A helical surface that mixes charged and nonpolar side chains poses a double problem: a binder must cover the hydrocarbon without stranding charges away from water. The site considered here, on chorismate mutase from a Candidatus Bathyarchaeota archaeon, was of this kind. All structures and outcomes below came from computer prediction rather than measurement.

Target sequence: MRKLEEIEQLRKKIDEIDEEILSLLKERIEISKQIGEVKRNKGLPIKDLERELEKYQQVAKKAIELGLNAENVKNIYKNIIKMSRQIQEQAITRKK

Starting minibinder, 88 residues: EEKEIEKVYGAKNDRGEYLVKFYYEDGTYAAKVKEDGKVLAKYTNEDPISPDDARIIFEFTADIFFDDDDDDDYEYVDIDEDDVEEWQ

Computed backbone of the complex, before any changes:
């Protein structure tokens, strides 16, 4: 009885965290769109190797500091970065 | 540049892009992305880290960096300390 109530309370906490994760992803996507528009207006390439190298180093270091599994964080960030690239490519190609 | 190198990590893909990391005895490191002998990007970490963390960070970065081409078609390479000038 009480163990089931504890699990349900923890699941509600997870649901709240999931909403925050999605909200942060949406905010990150909006910032990526703005970066893509700036790059288009200034004729800058979408891929910035030095920024990417710096970002990958910082994310890996933070994952280790937080005690997170580095392989799992890596796979999550691969998808996050892919989303950002897709959004920035759309900003450049929407001329048509 | 005059720091003593403890370990050099390297990875390359089929297109000739390299990621190299020079891990120093004081726990700091420098990382570079190279293609055709040309340095395309560099990063320096001045905060000392452990050898295990340096390896984990290198592997993390190599996998993300080379995933651009849909396949993880890359391999780790041994870079001899005698060849360090070539890679700098």
């Amino acid at each position: 009885m009480r163990k089931l109530e504890e699990i349900e309370q923890l699941r509600k906490k997870i649901d709240e965290i999931d909403e925050e994760i999605l909200s942060l992803l949406k905010e990150r996507i909006e910032i990526s769109k703005q970066i893509g528009e700036v790059k288009r207006n200034k004729g800058l390439p979408i891929k910035d190797l030095e920024r990417e190298l710096e970002k990958y180093q910082q994310v890996a270091k933070k994952a280790i500091e937080l005690g997170l599994n580095a392989e799992n964080v890596k796979n999550i960030y691969k998808n996050i970065i892919k989303m950002s690239r897709q959004i920035q490519e759309q900003a450049i190609t929407r001329k048509k | 540049e005059e720091k003593e190198i403890e370990k050099v990590y390297g990875a390359k893909n089929d297109r000739g892009e390299y990621l190299v990391k020079f891990y120093y005895e004081d726990g700091t490191y420098a990382a570079k992305v190279k293609e055709d002998g040309k340095v395309l990007a560099k990063y320096t970490n001045e905060d000392p880290i452990s050898p295990d963390d340096a390896r984990i960070i290198f592997e993390f970065t190599a996998d993300i960096f080379f995933d651009d081409d849909d396949d993880d078609d890359y391999e780790y390479v041994d870079i001899d300390e005698d060849d360090v000038e070539e890679w700098q």

The binder initially laid two strands against the target from Leu49 to Gln57, while a helix reached across to target Lys74 and Lys78. Each mutant was built on, and compared with, the running best, at first this starting design.

## Mutant 1

Phenylalanine went in place of both Asp68 and Asp69, and the predicted verdict was a greatly impaired binder. These loop positions had been almost free of the target. Phe68 now met target Lys47, Leu49 and Glu52, and Phe69 also met Leu49, but binder Phe65 lost target Tyr56. The new contacts may have come at the expense of existing packing.

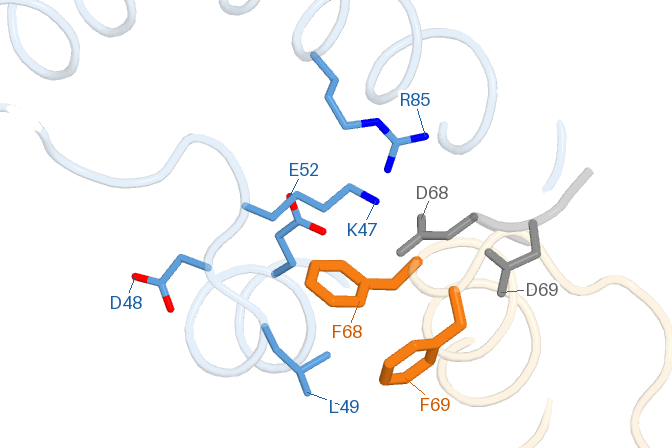
Phenylalanine in place of Asp68 and Asp69 near target Lys47, Leu49 and Glu52, with old side chains gray, new ones orange and target residues blue. Here and below, any dashes link polar atoms that lie close in one sampled model; the text goes by what most predictions agree on, which may be fewer bonds.

## Mutant 2

Grafting on methionine in place of Asn45 and phenylalanine in place of Asp68 loosened the predicted grip. Both original residues had only grazed the target. Met45 rested on target Lys61, and Phe68 on target Lys78, Ile81, Lys82 and Arg85, added contacts that did not explain the decline.

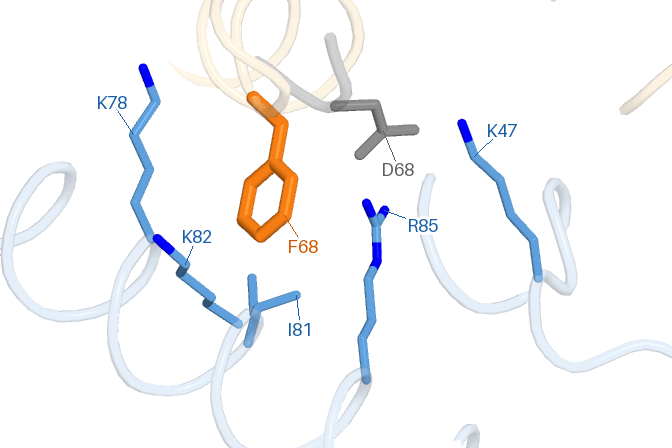
Phenylalanine in place of Asp68, with target Lys78, Ile81, Lys82 and Arg85.

## Mutant 3

With leucine in place of Phe60 and glutamate in place of Asp72, the computed hold was far weaker, and no reliable binding arrangement emerged. Binder Phe60 had lain against target Val59, Ala60, Ala70, Val73 and Lys74, whereas Asp72 had no lasting partner. Leucine was perhaps too small to replace the ring.

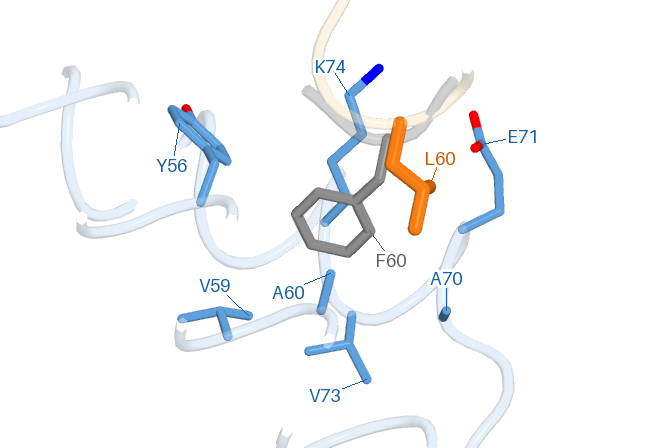
Leucine in place of Phe60, with target Val59, Ala60, Ala70 and Val73.

## Mutant 4

For arginine in place of Ala31 and methionine in place of Ile56, the predicted verdict was severe impairment. Ala31 had brushed target Leu53, and Ile56 had covered target Ile64. A bulky charge beside the leucine could have been disruptive, but the mutant's placement was too uncertain to tell.

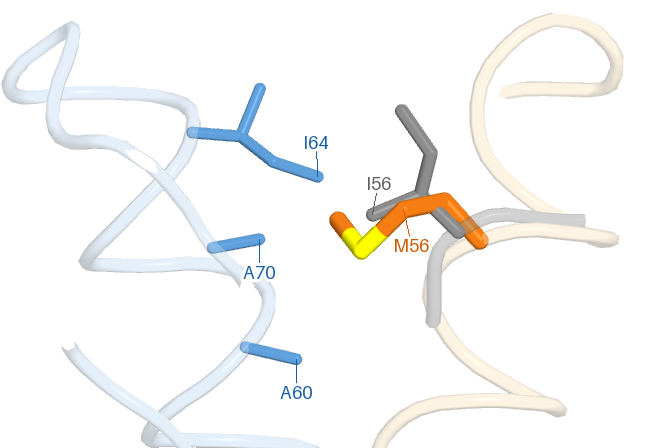
Methionine in place of Ile56, with target Ala60, Ile64 and Ala70.

## Mutant 5

Introducing glutamate in place of Leu19 and glycine in place of Ala41 greatly loosened the modelled grip, leaving no dependable complex. Leu19 had skimmed target Leu53, and Ala41 had met target Leu49 and Glu50. Both changes reduced the strands' nonpolar character and may have destabilized the sheet.

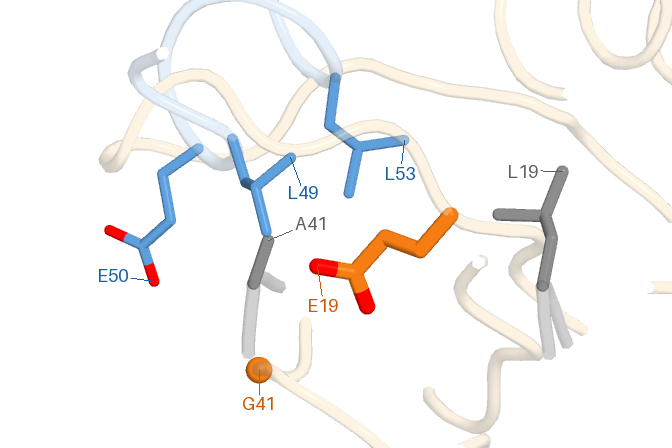
Glycine in place of Ala41 and glutamate in place of Leu19, overlaid on the earlier pose with target Leu49, Glu50 and Leu53.

## Mutant 6

With arginine in place of Lys42, tyrosine in place of Asn45 and leucine in place of binder Ile64, the predicted hold was stronger. Leu64 kept target Tyr56, Lys74 and Lys78 and added Tyr77 and Ile81, perhaps because leucine branches farther from the backbone. Where Asn45 had grazed target Lys61, Tyr45 lay against target Leu53 and Gln57 and hydrogen-bonded to the Leu53 backbone. Position 42 stayed peripheral.

Nearby, binder Lys21 replaced Tyr29 as a hydrogen-bond partner of target Gln57, and binder Tyr43 bonded to target Glu54. No single change could be credited, and all three entered the running best.

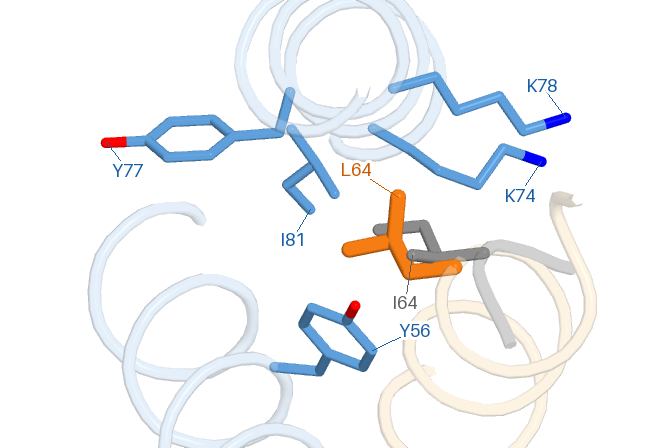
Leucine in place of binder Ile64, with target Tyr56, Lys74, Tyr77, Lys78 and Ile81.

## Mutant 7

Asparagine went in place of Lys21, arginine in place of Tyr45 and tryptophan in place of Asp68. The computed verdict was an impaired binder. Asn21 lost the hydrogen bond to target Gln57, and Arg45 gave up the tyrosine's contacts to sit beside the likewise positive target Lys61. These costs plausibly outweighed Trp68's new packing on target Ile81 and Arg85.

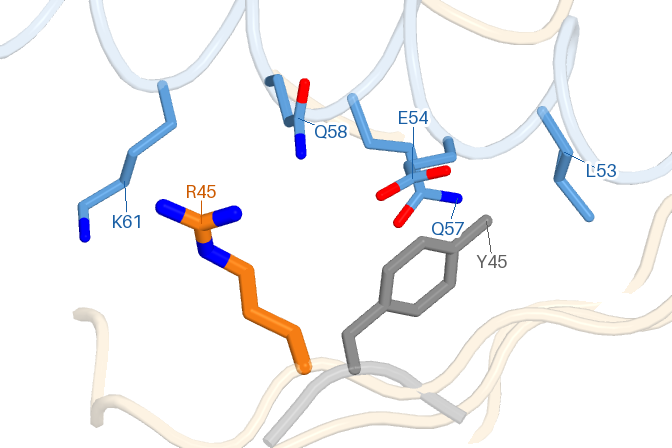
Arginine in place of Tyr45, with target Leu53, Gln57 and Lys61.

## Mutant 8

Grafting on leucine in place of Phe65 and phenylalanine in place of Asp68 improved the predicted grip. Leu65 kept target Tyr56 but released Leu49 and Leu53. Unlike the largely detached aspartate, Phe68 lay against target Ile81, Lys78, Lys82 and Arg85; the hydrocarbon stems of such basic residues can support a ring. Binder Tyr45 also shifted to target Lys61.

Mutant 2 had made the same Phe68 contacts and fared worse, so their value apparently depended on the accompanying residues. Both changes were carried forward.

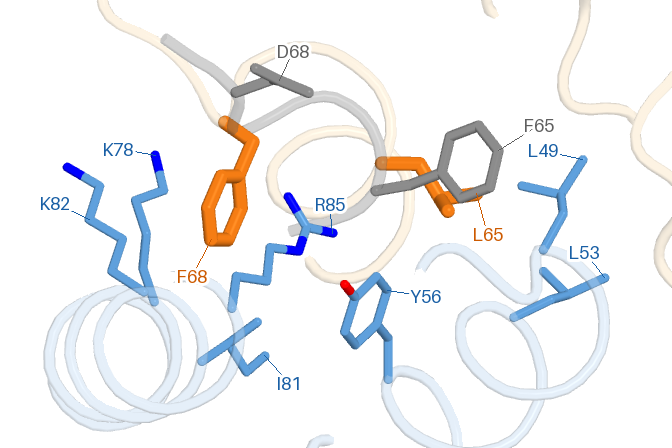
Leucine in place of Phe65 and phenylalanine in place of Asp68, with target Tyr56, Lys78, Ile81 and Arg85.

## Mutant 9

With tyrosine in place of Asp67 and phenylalanine in place of Asp69, the modelled hold was much weaker. Tyr67 packed against target Lys78 and Ile81, its backbone hydrogen bond switching from Lys78 to Arg85. The formerly free position 69 reached target Lys47 and Leu49, while binder Tyr45 lost target Lys61, suggesting that the loop had shifted the wider interface.

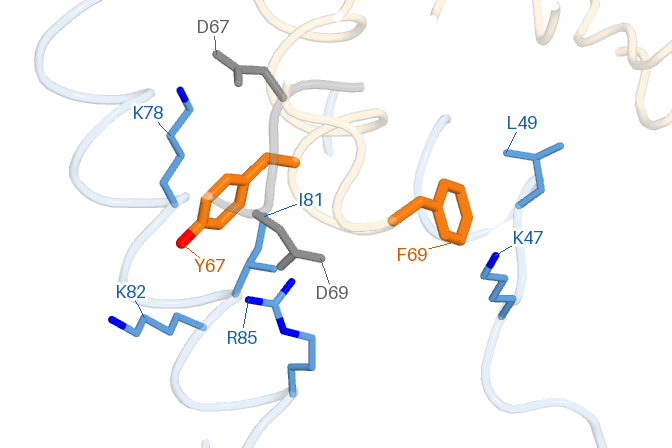
Tyrosine in place of Asp67 and phenylalanine in place of Asp69 near target Leu49, Lys78 and Arg85, with the old binder overlaid on the new pose.

## Mutant 10

For methionine in place of Tyr45 and lysine in place of Glu59, the predicted verdict was an improved binder. Met45 kept the packing on target Lys61 without the tyrosine's hydrogen bond, and binder Asp47 regained its salt bridge to that lysine. Position 59, previously unengaged, formed a salt bridge with target Glu71, though close to the positive target Lys74. Better charge pairing was a plausible cause, and both changes joined the running best.

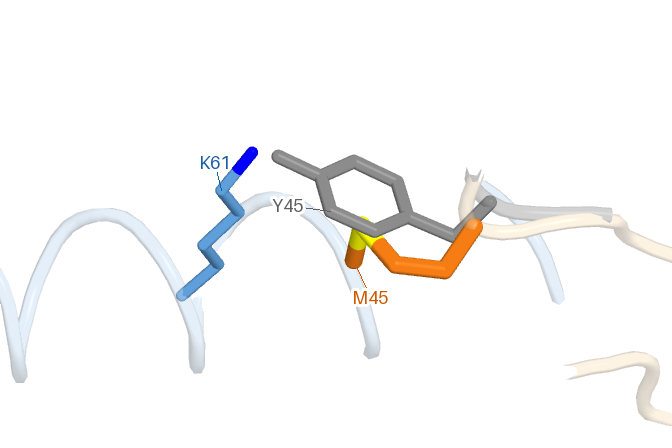
Methionine in place of Tyr45, with target Lys61.

## Mutant 11

Introducing lysine in place of Tyr43, methionine in place of Ile57 and histidine in place of Asp67 sharply loosened the computed grip. Tyr43 had covered target Leu53, Glu54 and Gln57; Ile57 had met target Gln57, Ala60, Lys61 and Ile64; and the Asp67 backbone had bonded to target Lys78. The new complex was too uncertain to show which disturbance mattered.

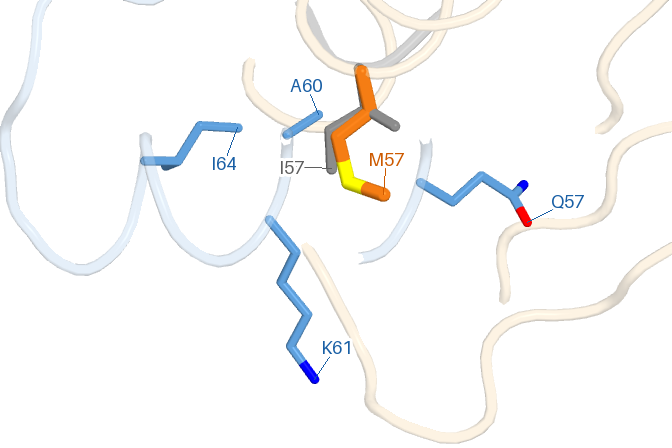
Methionine in place of Ile57, with target Gln57, Ala60, Lys61 and Ile64.

## Mutant 12

With leucine in place of Ile57 and histidine in place of Leu64, the expected hold was far weaker, and the binder could not be placed reliably. Leu64 had nestled against target Tyr56, Lys74 and Lys78. A polar ring may have suited that space poorly, although altered branching beside target Ala60 could also have contributed.

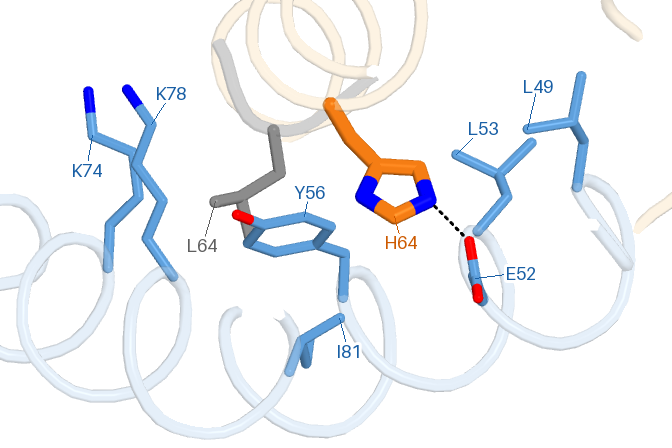
Histidine in place of Leu64, with target Tyr56, Lys74 and Lys78.

## Mutant 13

Glutamate went in place of Leu40 and phenylalanine in place of Asp69. The predicted verdict was a severely impaired binder with no settled orientation. Leu40 had covered target Leu49, a poor partner for a carboxylate, but the change at the unengaged Asp69 was also suspect.

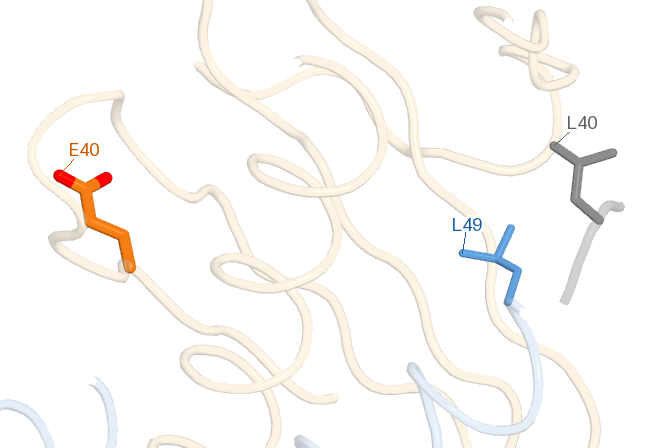
Glutamate in place of Leu40, overlaid on the earlier pose with target Leu49.

## Mutant 14

Grafting on valine in place of Thr61, tyrosine in place of Asp67 and phenylalanine in place of Asp69 greatly loosened the predicted grip. Valine removed a hydroxyl from a residue touching target Gln57, but no trustworthy structure showed the consequence. The two loop changes had already fared badly without it in mutant 9.

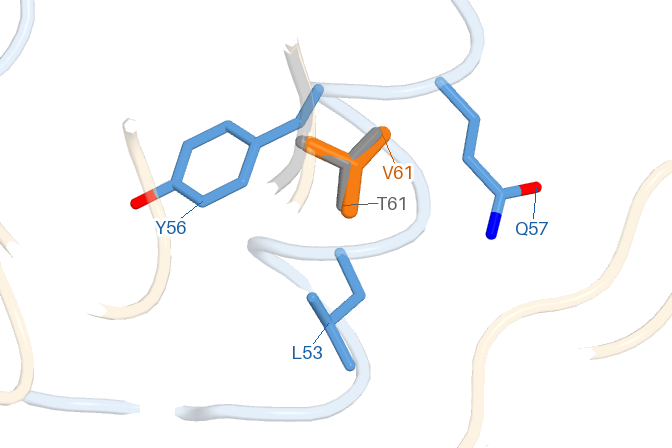
Valine in place of Thr61, with target Leu53, Tyr56 and Gln57.

## Mutant 15

With phenylalanine in place of Asp69 and glutamate in place of Asp71, the computed hold was much weaker and the binding geometry unresolved. Neither aspartate had touched the target consistently, so lost contacts offered no explanation. Because glutamate preserved the charge, phenylalanine seemed the likelier cause.

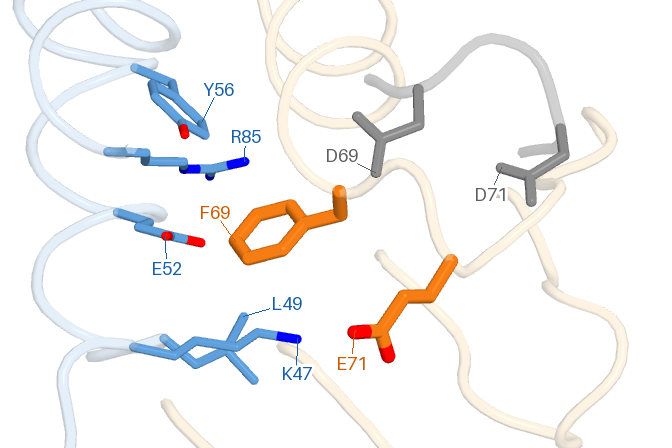
Phenylalanine in place of Asp69 and glutamate in place of Asp71, overlaid on the earlier pose with target Lys47, Leu49 and Arg85.

## Mutant 16

For glutamate in place of Asp52 and asparagine in place of Glu86, the modelled verdict was a greatly impaired binder. Neither position engaged the target steadily before or after. Elsewhere, binder Val33 lost target Leu49, and backbone hydrogen bonds with target Glu50 and Lys78 disappeared, for reasons the contacts did not reveal.

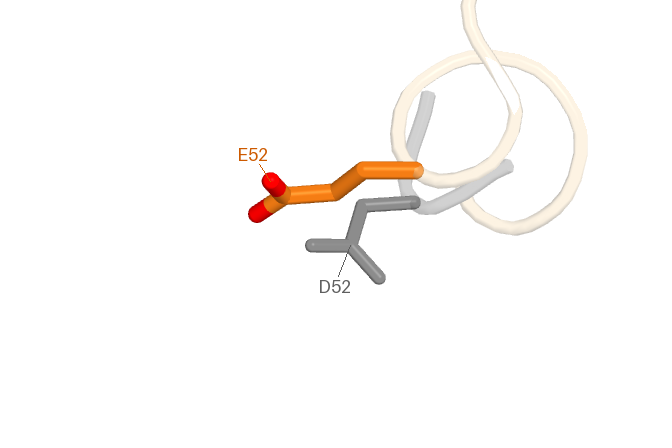
Glutamate in place of Asp52, with no target residue near enough to draw.

## Mutant 17

Introducing methionine in place of Ala31 and lysine in place of Tyr43 sharply loosened the expected grip. Met31 lost the alanine's glancing contacts, and Lys43 kept target Leu53 and Glu54 but not Gln57. Binder Tyr29 also lost its packing and hydrogen bond there, suggesting that aromatic cover around this glutamine mattered.

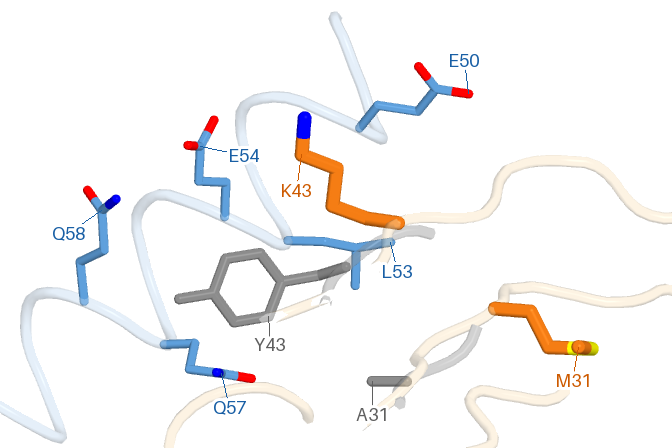
Lysine in place of Tyr43 and methionine in place of Ala31, with target Leu53, Glu54 and Gln57.

## Mutant 18

With glycine in place of Lys59 and lysine in place of Phe60, the predicted hold was far weaker, and no credible complex emerged. Glycine removed the salt-bridge partner of target Glu71 and may have weakened the helix. Lysine put a charge where the ring had met target Tyr56, Val59 and Val73, probably a costly place to bury one.

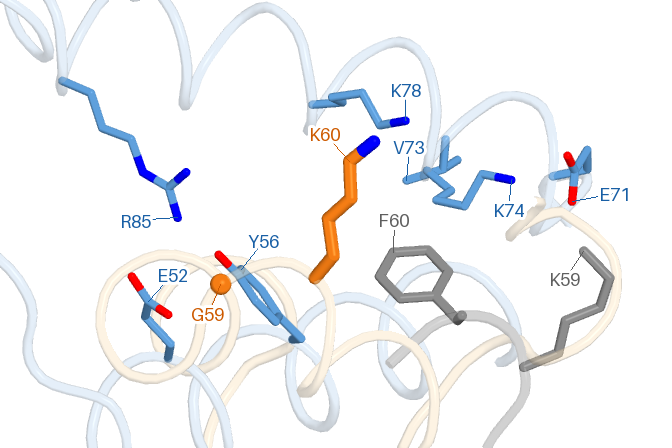
Lysine in place of Phe60 and glycine in place of Lys59, overlaid on the earlier pose with target Tyr56, Glu71, Val73 and Lys74.

## What the target favored

The overall best was mutant 10, predicted to bind far better than the starting design, with a confidently modelled interface. It carried Arg42, Met45, Lys59, Leu64, Leu65 and Phe68.

Final sequence: EEKEIEKVYGAKNDRGEYLVKFYYEDGTYAAKVKEDGKVLARYTMEDPISPDDARIIFKFTADLLFDFDDDDDYEYVDIDEDDVEEWQ

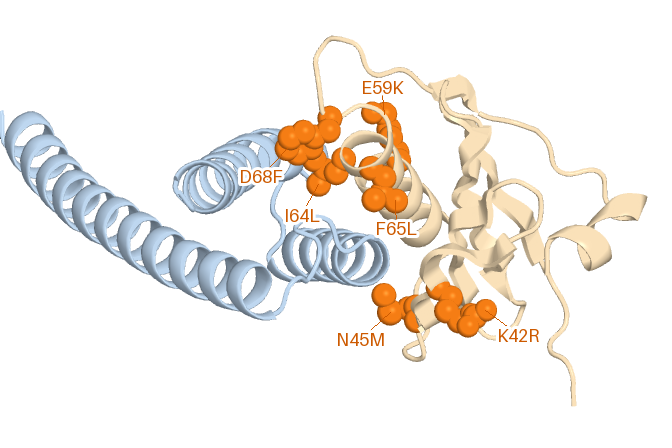
The whole final complex, with the target pale blue, the binder pale orange and side chains that differ from the start as orange spheres.

The predictions favored a nonpolar face on the binder's helix: an aromatic ring at 60 against the target patch around Val59 and Val73, isoleucine at 57 against target Ala60 and Ile64, and leucines at 64 and 65 beside target Tyr56. On the sheet, they favored nonpolar Val33, Leu40 and Ala41 over target Leu49, and tyrosines at 29 and 43 around target Gln57.

At the edges, they favored complementary charges, with binder Asp47 facing target Lys61 and binder Lys59 facing target Glu71. Binder Met45 against target Lys61 and Phe68 against target Ile81 suited the final design, although that pair had impaired the starting one in the predictions.

The predictions disfavored mutants that replaced Phe60, put polar or charged groups at packing positions 40, 43 and 64, or set arginine at 45 beside target Lys61. Every mutant with phenylalanine at 69 fared far worse, even when the ring found new contacts. Since changes always came in groups, these preferences remained inferences about combinations of side chains.